An antibody Fv against ribosomal protein bS6

The starting design is an antibody Fv that sits across the β-strands of small ribosomal subunit protein bS6 from Bacillota. Every structure and binding outcome here comes from computation, with nothing measured in an experiment.

Target: MNKYELALVVSAKIEDDARTATVEKAKEYITRAGGTVTEVEDWGKKKLAYEVQKMSEAYYYFIQFDAEPTVPAEVEQDVRIMDNVLRFLVVRKDEK

Starting design: VH: QVQLVQSGAEVKKPGSSVKVSCKASGYTFTKYHINWVRQAPGQGLEYLGIIGPHIGVTNYNEKFKGRVTITADKSTSTAYMELSSLRSEDTAVYYCARQVYEGPGSPSSLGVWGQGTMVTVSS VL: DVVMTQSPLSLPVTLGQPASISCRSSQSLVSINGNDLLYWFQQRPGQSPRRLIYQVSNRDSGVPDRFSGSGSGTDFTLKISRVEAEDVGVYYCMQGLQVNRTFGQGTKLEIK

Structure prediction before any mutation:
């Protein structure tokens, strides 16, 4: 059982409800793959370093989860095809 | 062992800028957020902001109204905090601190601290 | 911003006697997992802060068991069962619920 973080960058061009649903769907992908969501950090709307899909701003979330080593790959496959996710990254956290 | 080593003390004039470094070792730099906290002489702790080094996104205490810039250099495992338009009330010890994860449901914070950097602003 | 309020701000204590520090938050610190994200730090004279307690009541490694934390929601307490000379310093509570962390004003513990 390892500790992971999903950094999720969500379009600023969708409404609050759709953005919340996007985050909830990402959490669902984690739990369906056998992970356990431990926290969701909402960092709010931020300017992008450069334009992504004609956007200069996006919402940043950091979803903490515990899972077996096979889970991150499954989560990445599902998150990659989400319409409103501009960028994502899964990072393994050290136990130290 | 996990360490955060900060740059040395600085004496600055009002209106100038200061950039404090925080070099991380003993862990994978991009996996943990780095926080910055300051403490004026004889005063309490005041949070400045945070950076997630893996994608470079930041969040700042609005009190500083764009005077604070936090950056990270992945190639040197070093975080930086720059404070501009310095005033005498910015005289403080500046600390960097790393998250520590202590168990399920604990995206905890500030478990490992740097030694502090004294910044003195005087004319 | 979540406001953290400590009392007392100055706490003179006789060696060997108990000490108690209160921390109140302006809103609930309960996370999605039902844990209260409240932390205690100790700063000895001339040193960097050191985390003592995470998530209300969990002692960090190397923290003596005479330190204990309790509370929930908006009211939290740090207790030292028998104060020792090495406990002199300033104690801070901090909330970890919001990304913009906020601290209490600090409680200076001194030996009478």
């Amino acid at each position: 059982m390892n500790k992971y973080e999903l950094a999720l960058v969500v379009s600023a061009k969708i409404e609050d409800d759709a953005r919340t649903a996007t985050v909830e769907k990402a959490k669902e992908y984690i739990t369906r793959a056998g992970g356990t969501v431990t926290e969701v950090e909402d960092w709010g709307k931020k300017k992008l370093a450069y334009e992504v899909q004609k956007m200069s701003e996006a919402y940043y979330y950091f979803i903490q989860f515990d899972a077996e080593p096979t889970v991150p790959a499954e989560v990445e496959q599902d998150v990659r095809i989400m319409d409103n996710v501009l960028r994502f990254l899964v990072v393994r956290k050290d136990e130290k | 062992q996990v360490q955060l080593v900060q740059s040395g003390a600085e004496v600055k004039k009002p209106g100038s800028s200061v950039k404090v470094s925080c070099k991380a070792s003993g862990y994978t730099f991009t996996k943990y957020h780095i926080n910055w906290v300051r403490q004026a002489p004889g005063q309490g702790l005041e949070y400045l902001g945070i950076i997630g080094p893996h994608i470079g996104v930041t969040n700042y205490n609005e009190k500083f109204k764009g005077r604070v810039t936090i950056t990270a250099d992945k190639s040197t495992s070093t975080a930086y905090m720059e404070l501009s338009s310095l005033r005498s009330e910015d005289t403080a010890v500046y600390y960097c601190a790393r998250q520590v994860y202590e168990g399920p449901g604990s995206p905890s914070s500030l478990g490992v601290w740097g030694q502090g950097t004294m910044v003195t602003v005087s004319s | 911003d979540v406001v953290m309020t400590q009392s007392p701000l100055s706490l003179p204590v006789t060696l060997g006697q108990p000490a108690s520090i209160s921390c109140r938050s302006s809103q609930s610190l309960v996370s999605i997992n039902g844990n209260d994200l409240l932390y205690w730090f100790q700063q000895r004279p001339g040193q960097s802060p050191r985390r003592l307690i995470y998530q209300v009541s969990n002692r960090d490694s190397g923290v003596p068991d005479r330190f204990s934390g309790s509370g929930s929601g908006t009211d939290f307490t740090l207790k030292i069962s028998r104060v020792e000379a090495e406990d002199v310093g300033v104690y801070y509570c901090m909330q970890g619920l919001q990304v913009n962390r906020t601290f209490g004003q600090g409680t200076k513990l001194e030996i009478k």

Numbering runs sequentially along each chain. Binder residues are marked heavy or light, and unmarked residues belong to the target.

Heavy CDR-H2 supplies much of the starting interface: heavy I50, H54, I55 and V57 together cover W43, K46, Y60, F62, L89 and V91. Heavy H33 and H54 hydrogen-bond to E5, while heavy K31 and Y101 reach K93. The light chain meets T38, V40 and W43. Each round modifies the best design so far, called the baseline.

1. Heavy G52N + P104G + P107R ranks higher than the start and becomes the baseline. Heavy N52 rests against W43 and F62, where glycine only grazed W43. Heavy R107 adds a salt bridge to E39 and contact with Q64, while heavy position 104 stays marginal. Heavy H54 loses its hold on E5, F62 and V91. Better filling and charge pairing may both help, but this round cannot separate them.

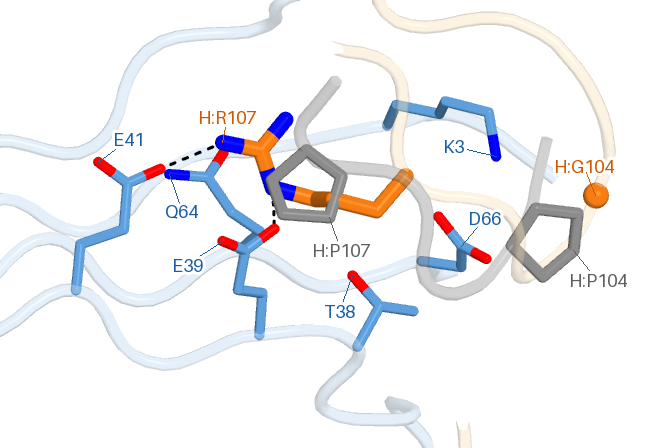
Heavy P107R and P104G are shown near K3, E39, Q64 and D66, with old side chains gray, new ones orange and target residues blue. These views use one predicted model apiece and draw its polar contacts as dashes; the description keeps to bonds found in a majority of the models.

2. With heavy K31Y, computed binding goes down. The baseline lysine lies against V91 and bonds to K93 through its backbone. The variant has no reliable placement on the target, so poor accommodation of the ring is only a possible cause. Lysine stays.

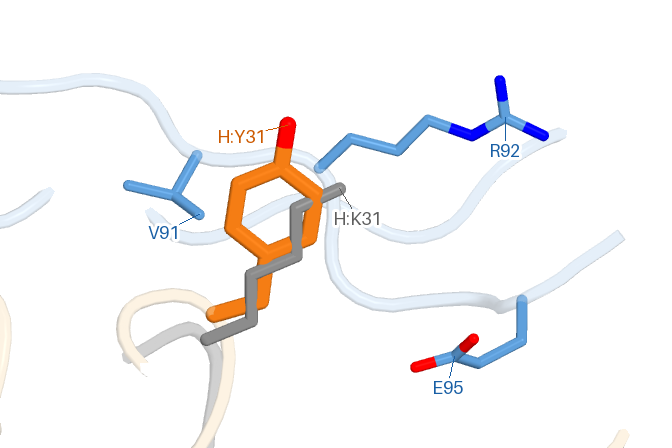
Heavy K31Y is shown with V91, R92 and E95.

3. Light I32V ranks about level with the baseline and is not kept. Isoleucine contacts V37 and V40, whereas the shorter valine only brushes K27 and V40. This bit of hydrophobic packing appears to contribute little.

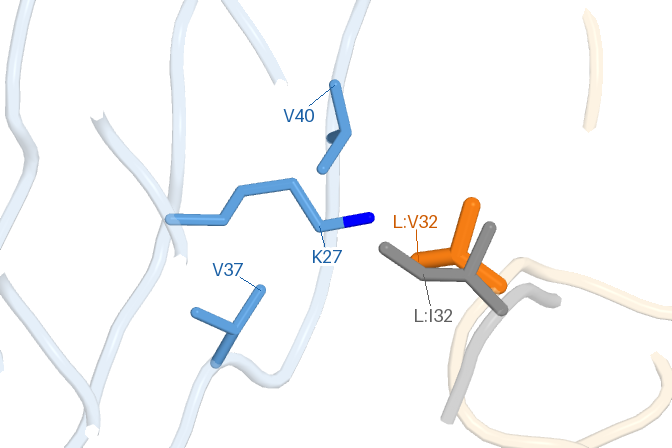
Light I32V is shown beside K27, V37 and V40.

4. Heavy N59I makes a poorer predicted binder and is dropped. Asparagine sits against W43 and hydrogen-bonds to K46. An isoleucine side chain cannot form that bond, which may explain the decline, although the new complex is too uncertain to inspect.

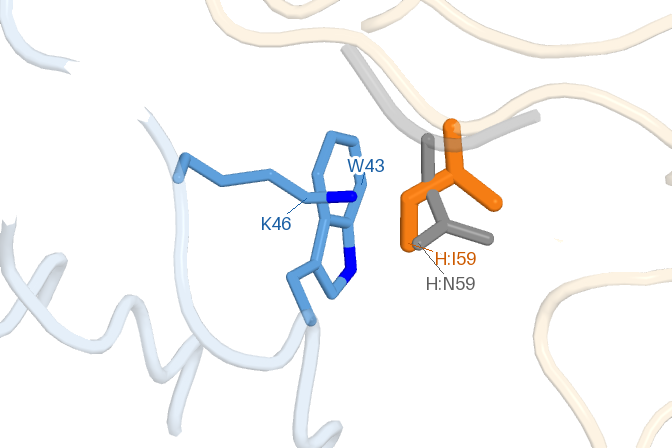
Heavy N59I is shown with W43 and K46.

5. Heavy H33W + H54P + V57N ranks far lower, leaving the baseline in place. The original residues bond to E5 and cover W43, K46, Y60, F62 and L89, and no dependable binding arrangement emerges for their replacements. Added bulk, a constrained backbone or a polar group on a largely hydrophobic surface could each be responsible.

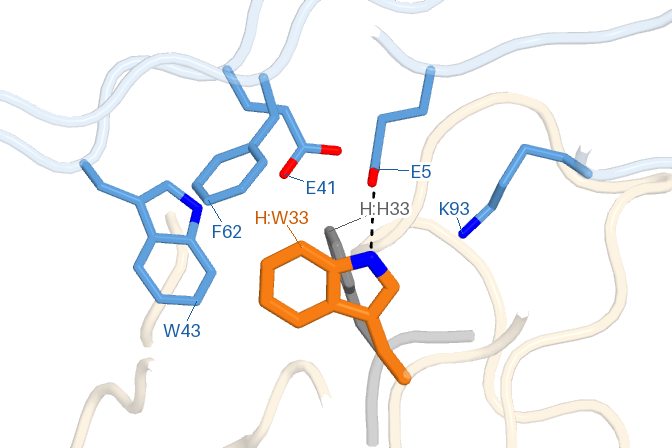
Heavy H33W is shown among E5, E41, W43 and F62.

6. Heavy Y32R leaves computed binding essentially unchanged and is not adopted. Arginine preserves the hydrogen bond to the K93 backbone but trades tyrosine's contacts with E95 for packing against K93. Elsewhere, light R101 gains a salt bridge to E41 and light N33 loses its bond to the T38 backbone. These exchanges may cancel, or may each matter little.

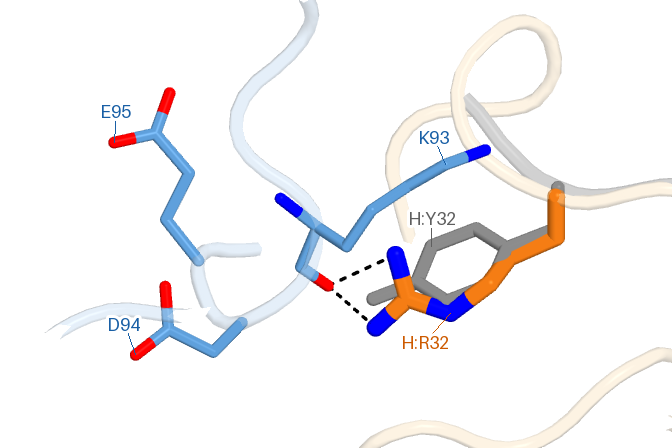
Heavy Y32R is shown alongside K93, D94 and E95.

7. The reversion heavy N52G is predicted to bind far more weakly, so asparagine stays. Removing the side chain that lies against W43 and F62 leaves the Fv without a trustworthy position. This isolates one change from round 1 and shows its importance in this baseline, plausibly because it fills space by the aromatic rings or makes the loop less flexible.

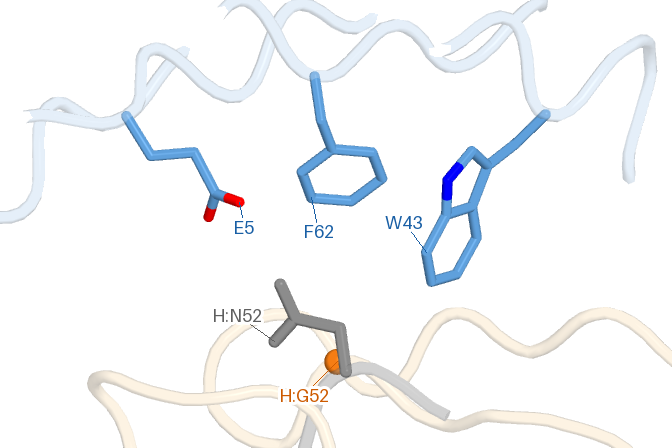
Heavy N52G is shown with E5, W43 and F62.

8. Heavy H33N is a better predicted binder and is carried forward. Histidine bonds to E5 and contacts W43 and F62, while asparagine only skims W43. Heavy K31 also loses contact with V91. The salt bridge from light R101 to E41 appears again, but it accompanies no gain in round 6. The contacts do not readily explain this improvement; a smaller side chain may simply fit more easily.

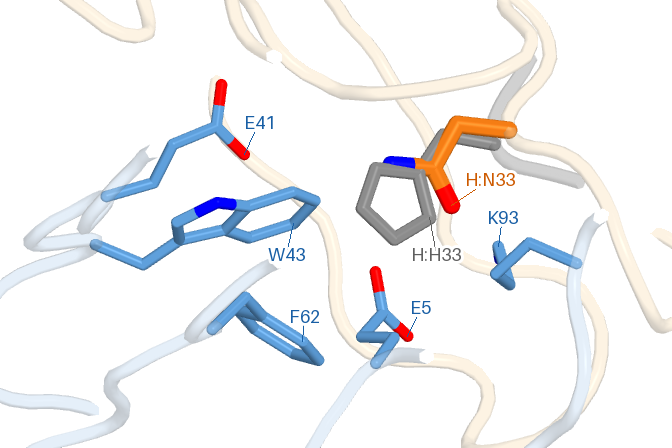
Heavy H33N is shown among E5, E41, W43 and F62.

9. After light N33D, the ranking hardly moves and the baseline stands. Aspartate sits more closely against T38 than asparagine does, and the salt bridge between light R101 and E41 disappears. That is further reason to think the bridge matters little.

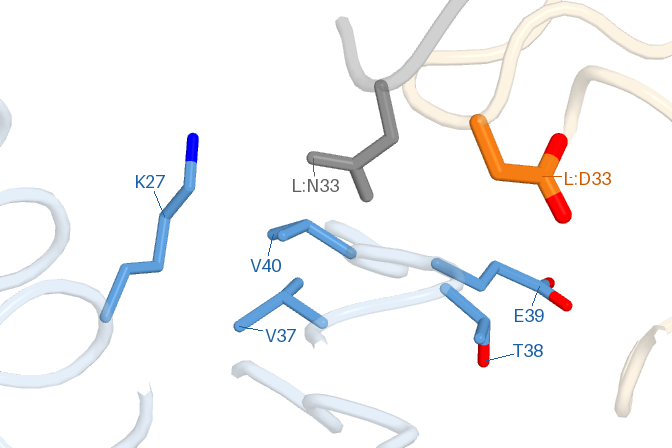
Light N33D is shown near V37, T38, E39 and V40.

10. With heavy I55F, computed binding goes up sharply, giving a new baseline. At this stage isoleucine packs only against F62. Phenylalanine spreads over A7, V9, Y60, F62, R87 and L89, a patch of mostly nonpolar side chains on neighboring strands. Its broad ring probably buries surface that isoleucine cannot reach. Heavy K31 also regains V91, while heavy V57 gives up F62.

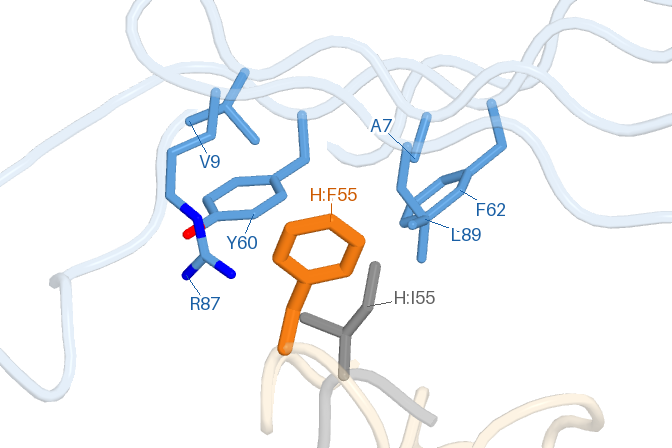
Heavy I55F is shown with A7, V9, Y60, F62, R87 and L89.

11. Heavy K31N is predicted to bind about as tightly as the baseline, which keeps its lysine. Asparagine retains the V91 contact and the backbone bond to K93, losing the bond to the R92 backbone. Neither that lost bond nor the positive charge seems essential.

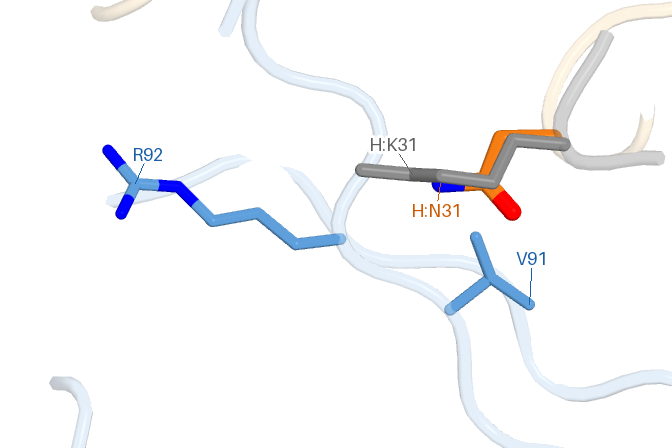
Heavy K31N is shown beside V91 and R92.

12. Heavy H54L + F55P + S106Y is a much poorer predicted binder and is discarded. Heavy L54 still meets L89, and heavy Y106 finds no lasting contact where serine grazed E39. Heavy P55 retains only F62 from the ring's patch. That loss is the likeliest cause, though it is not isolated, and a new bond from heavy N52 to E5 does not compensate.

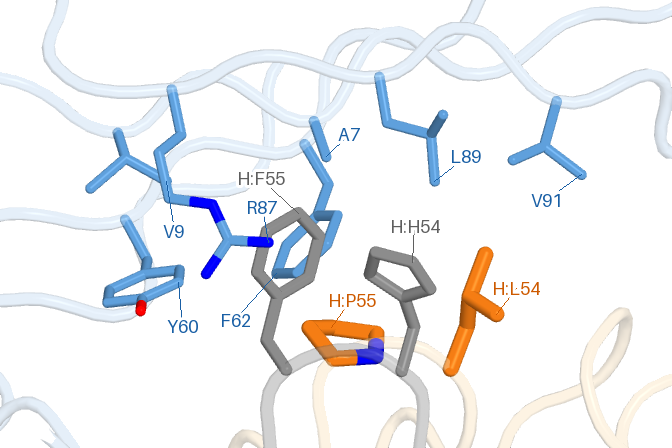
Heavy F55P and H54L are shown with Y60, F62, R87, L89 and V91.

13. Heavy N59R + heavy S106T + light I32L ranks lower and is set aside. Heavy R59 keeps W43 and bonds to the D42 backbone, but replaces the hydrogen bond to K46 with a nearby positive charge. Light L32 shifts from V37, T38 and E39 to V40, heavy T106 makes no stable contact, and heavy F55 loses R87. Repulsion from K46 is a reasonable explanation, but the other changes may share the blame.

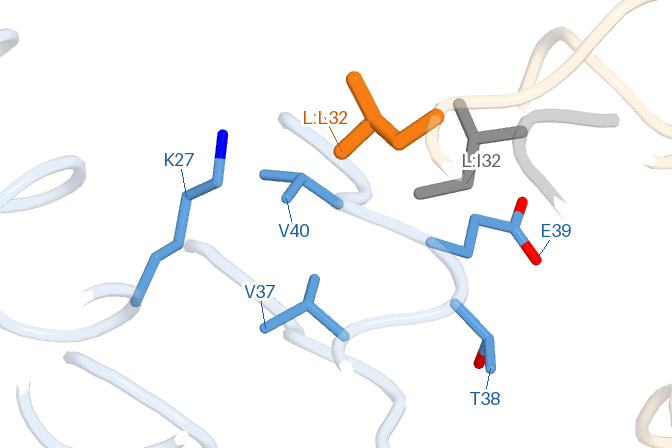
Light I32L is shown near V37, T38, E39 and V40.

14. For heavy K31F + F55I + R107H, computed binding goes down steeply, and none is kept. Heavy I55 reaches only Y60 and F62. Heavy H107 touches E39 but lacks the salt bridge that arginine now makes with E41, and heavy F31 loses V91 and R92. Round 10 suggests that removing the heavy F55 ring accounts for a good part of the fall.

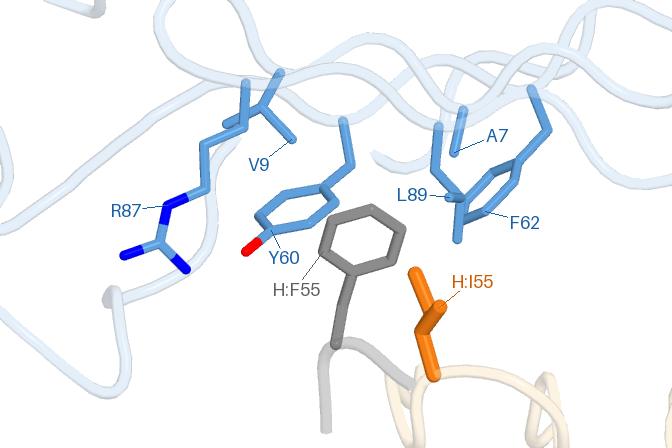
Heavy F55I is shown with A7, V9, Y60, F62, R87 and L89.

15. Heavy V57Y ranks far lower, so valine remains. Valine nestles among W43, K46 and Y60, and tyrosine is probably too large for that space. The variant yields no convincing complex in which to check for a clash.

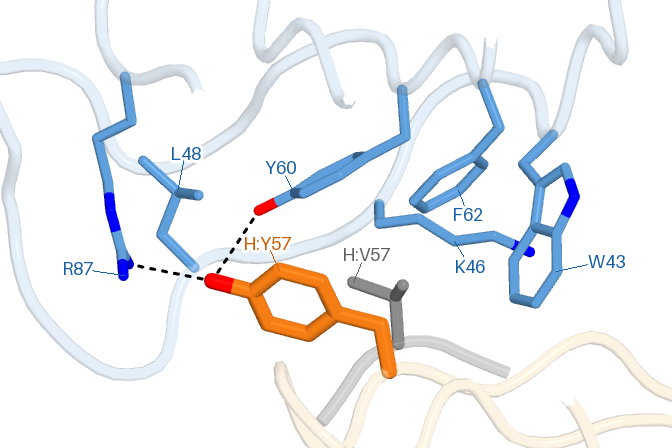
Heavy V57Y is shown among W43, K46, L48 and Y60.

16. Heavy Y32S + F55Q + E102D is predicted to bind more weakly and is not retained. Heavy positions 32 and 102 have little or no contact before or after. Heavy Q55 keeps F62 and hydrogen-bonds to R87 but leaves the rest of the patch. A polar bond seems a poor substitute for the ring's coverage, although the changes are not tested separately.

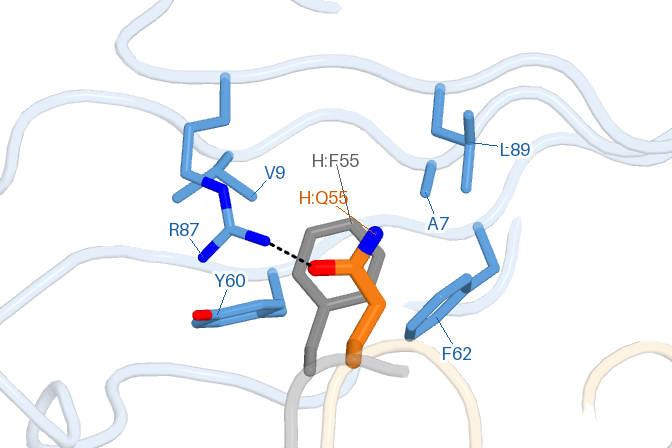
Heavy F55Q is shown with A7, V9, Y60, F62, R87 and L89.

The best design is the baseline from round 10, carrying heavy H33N + G52N + I55F + P104G + P107R. It ranks far higher than the start, and its interface is predicted with confidence.

Final design: VH: QVQLVQSGAEVKKPGSSVKVSCKASGYTFTKYNINWVRQAPGQGLEYLGIINPHFGVTNYNEKFKGRVTITADKSTSTAYMELSSLRSEDTAVYYCARQVYEGGGSRSSLGVWGQGTMVTVSS VL: DVVMTQSPLSLPVTLGQPASISCRSSQSLVSINGNDLLYWFQQRPGQSPRRLIYQVSNRDSGVPDRFSGSGSGTDFTLKISRVEAEDVGVYYCMQGLQVNRTFGQGTKLEIK

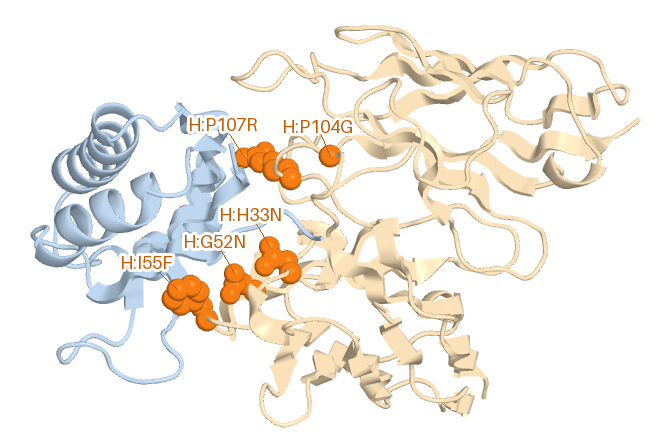
The whole final complex is shown with the target pale blue, the binder pale orange and side chains that differ from the start as orange spheres.

Against this target, the predictions favor a heavy CDR-H2 that closely covers the hydrophobic face of the strands. The clearest preferences are phenylalanine at heavy 55 over the patch around F62 and L89, asparagine rather than glycine at heavy 52 against W43 and F62, and compact valine at heavy 57. Asparagine is also favored over histidine at heavy 33, and at heavy 59, where it can accept a hydrogen bond from K46. Arginine at heavy 107 suits the acidic E39 and E41, though its contribution is never isolated.

The edges are more tolerant: light I32V, light N33D, heavy Y32R and heavy K31N each make little difference. The predictions disfavor tyrosine at heavy 31 or 57, isoleucine and possibly positive charge at heavy 59, and every tested design that gives up the aromatic ring at heavy 55.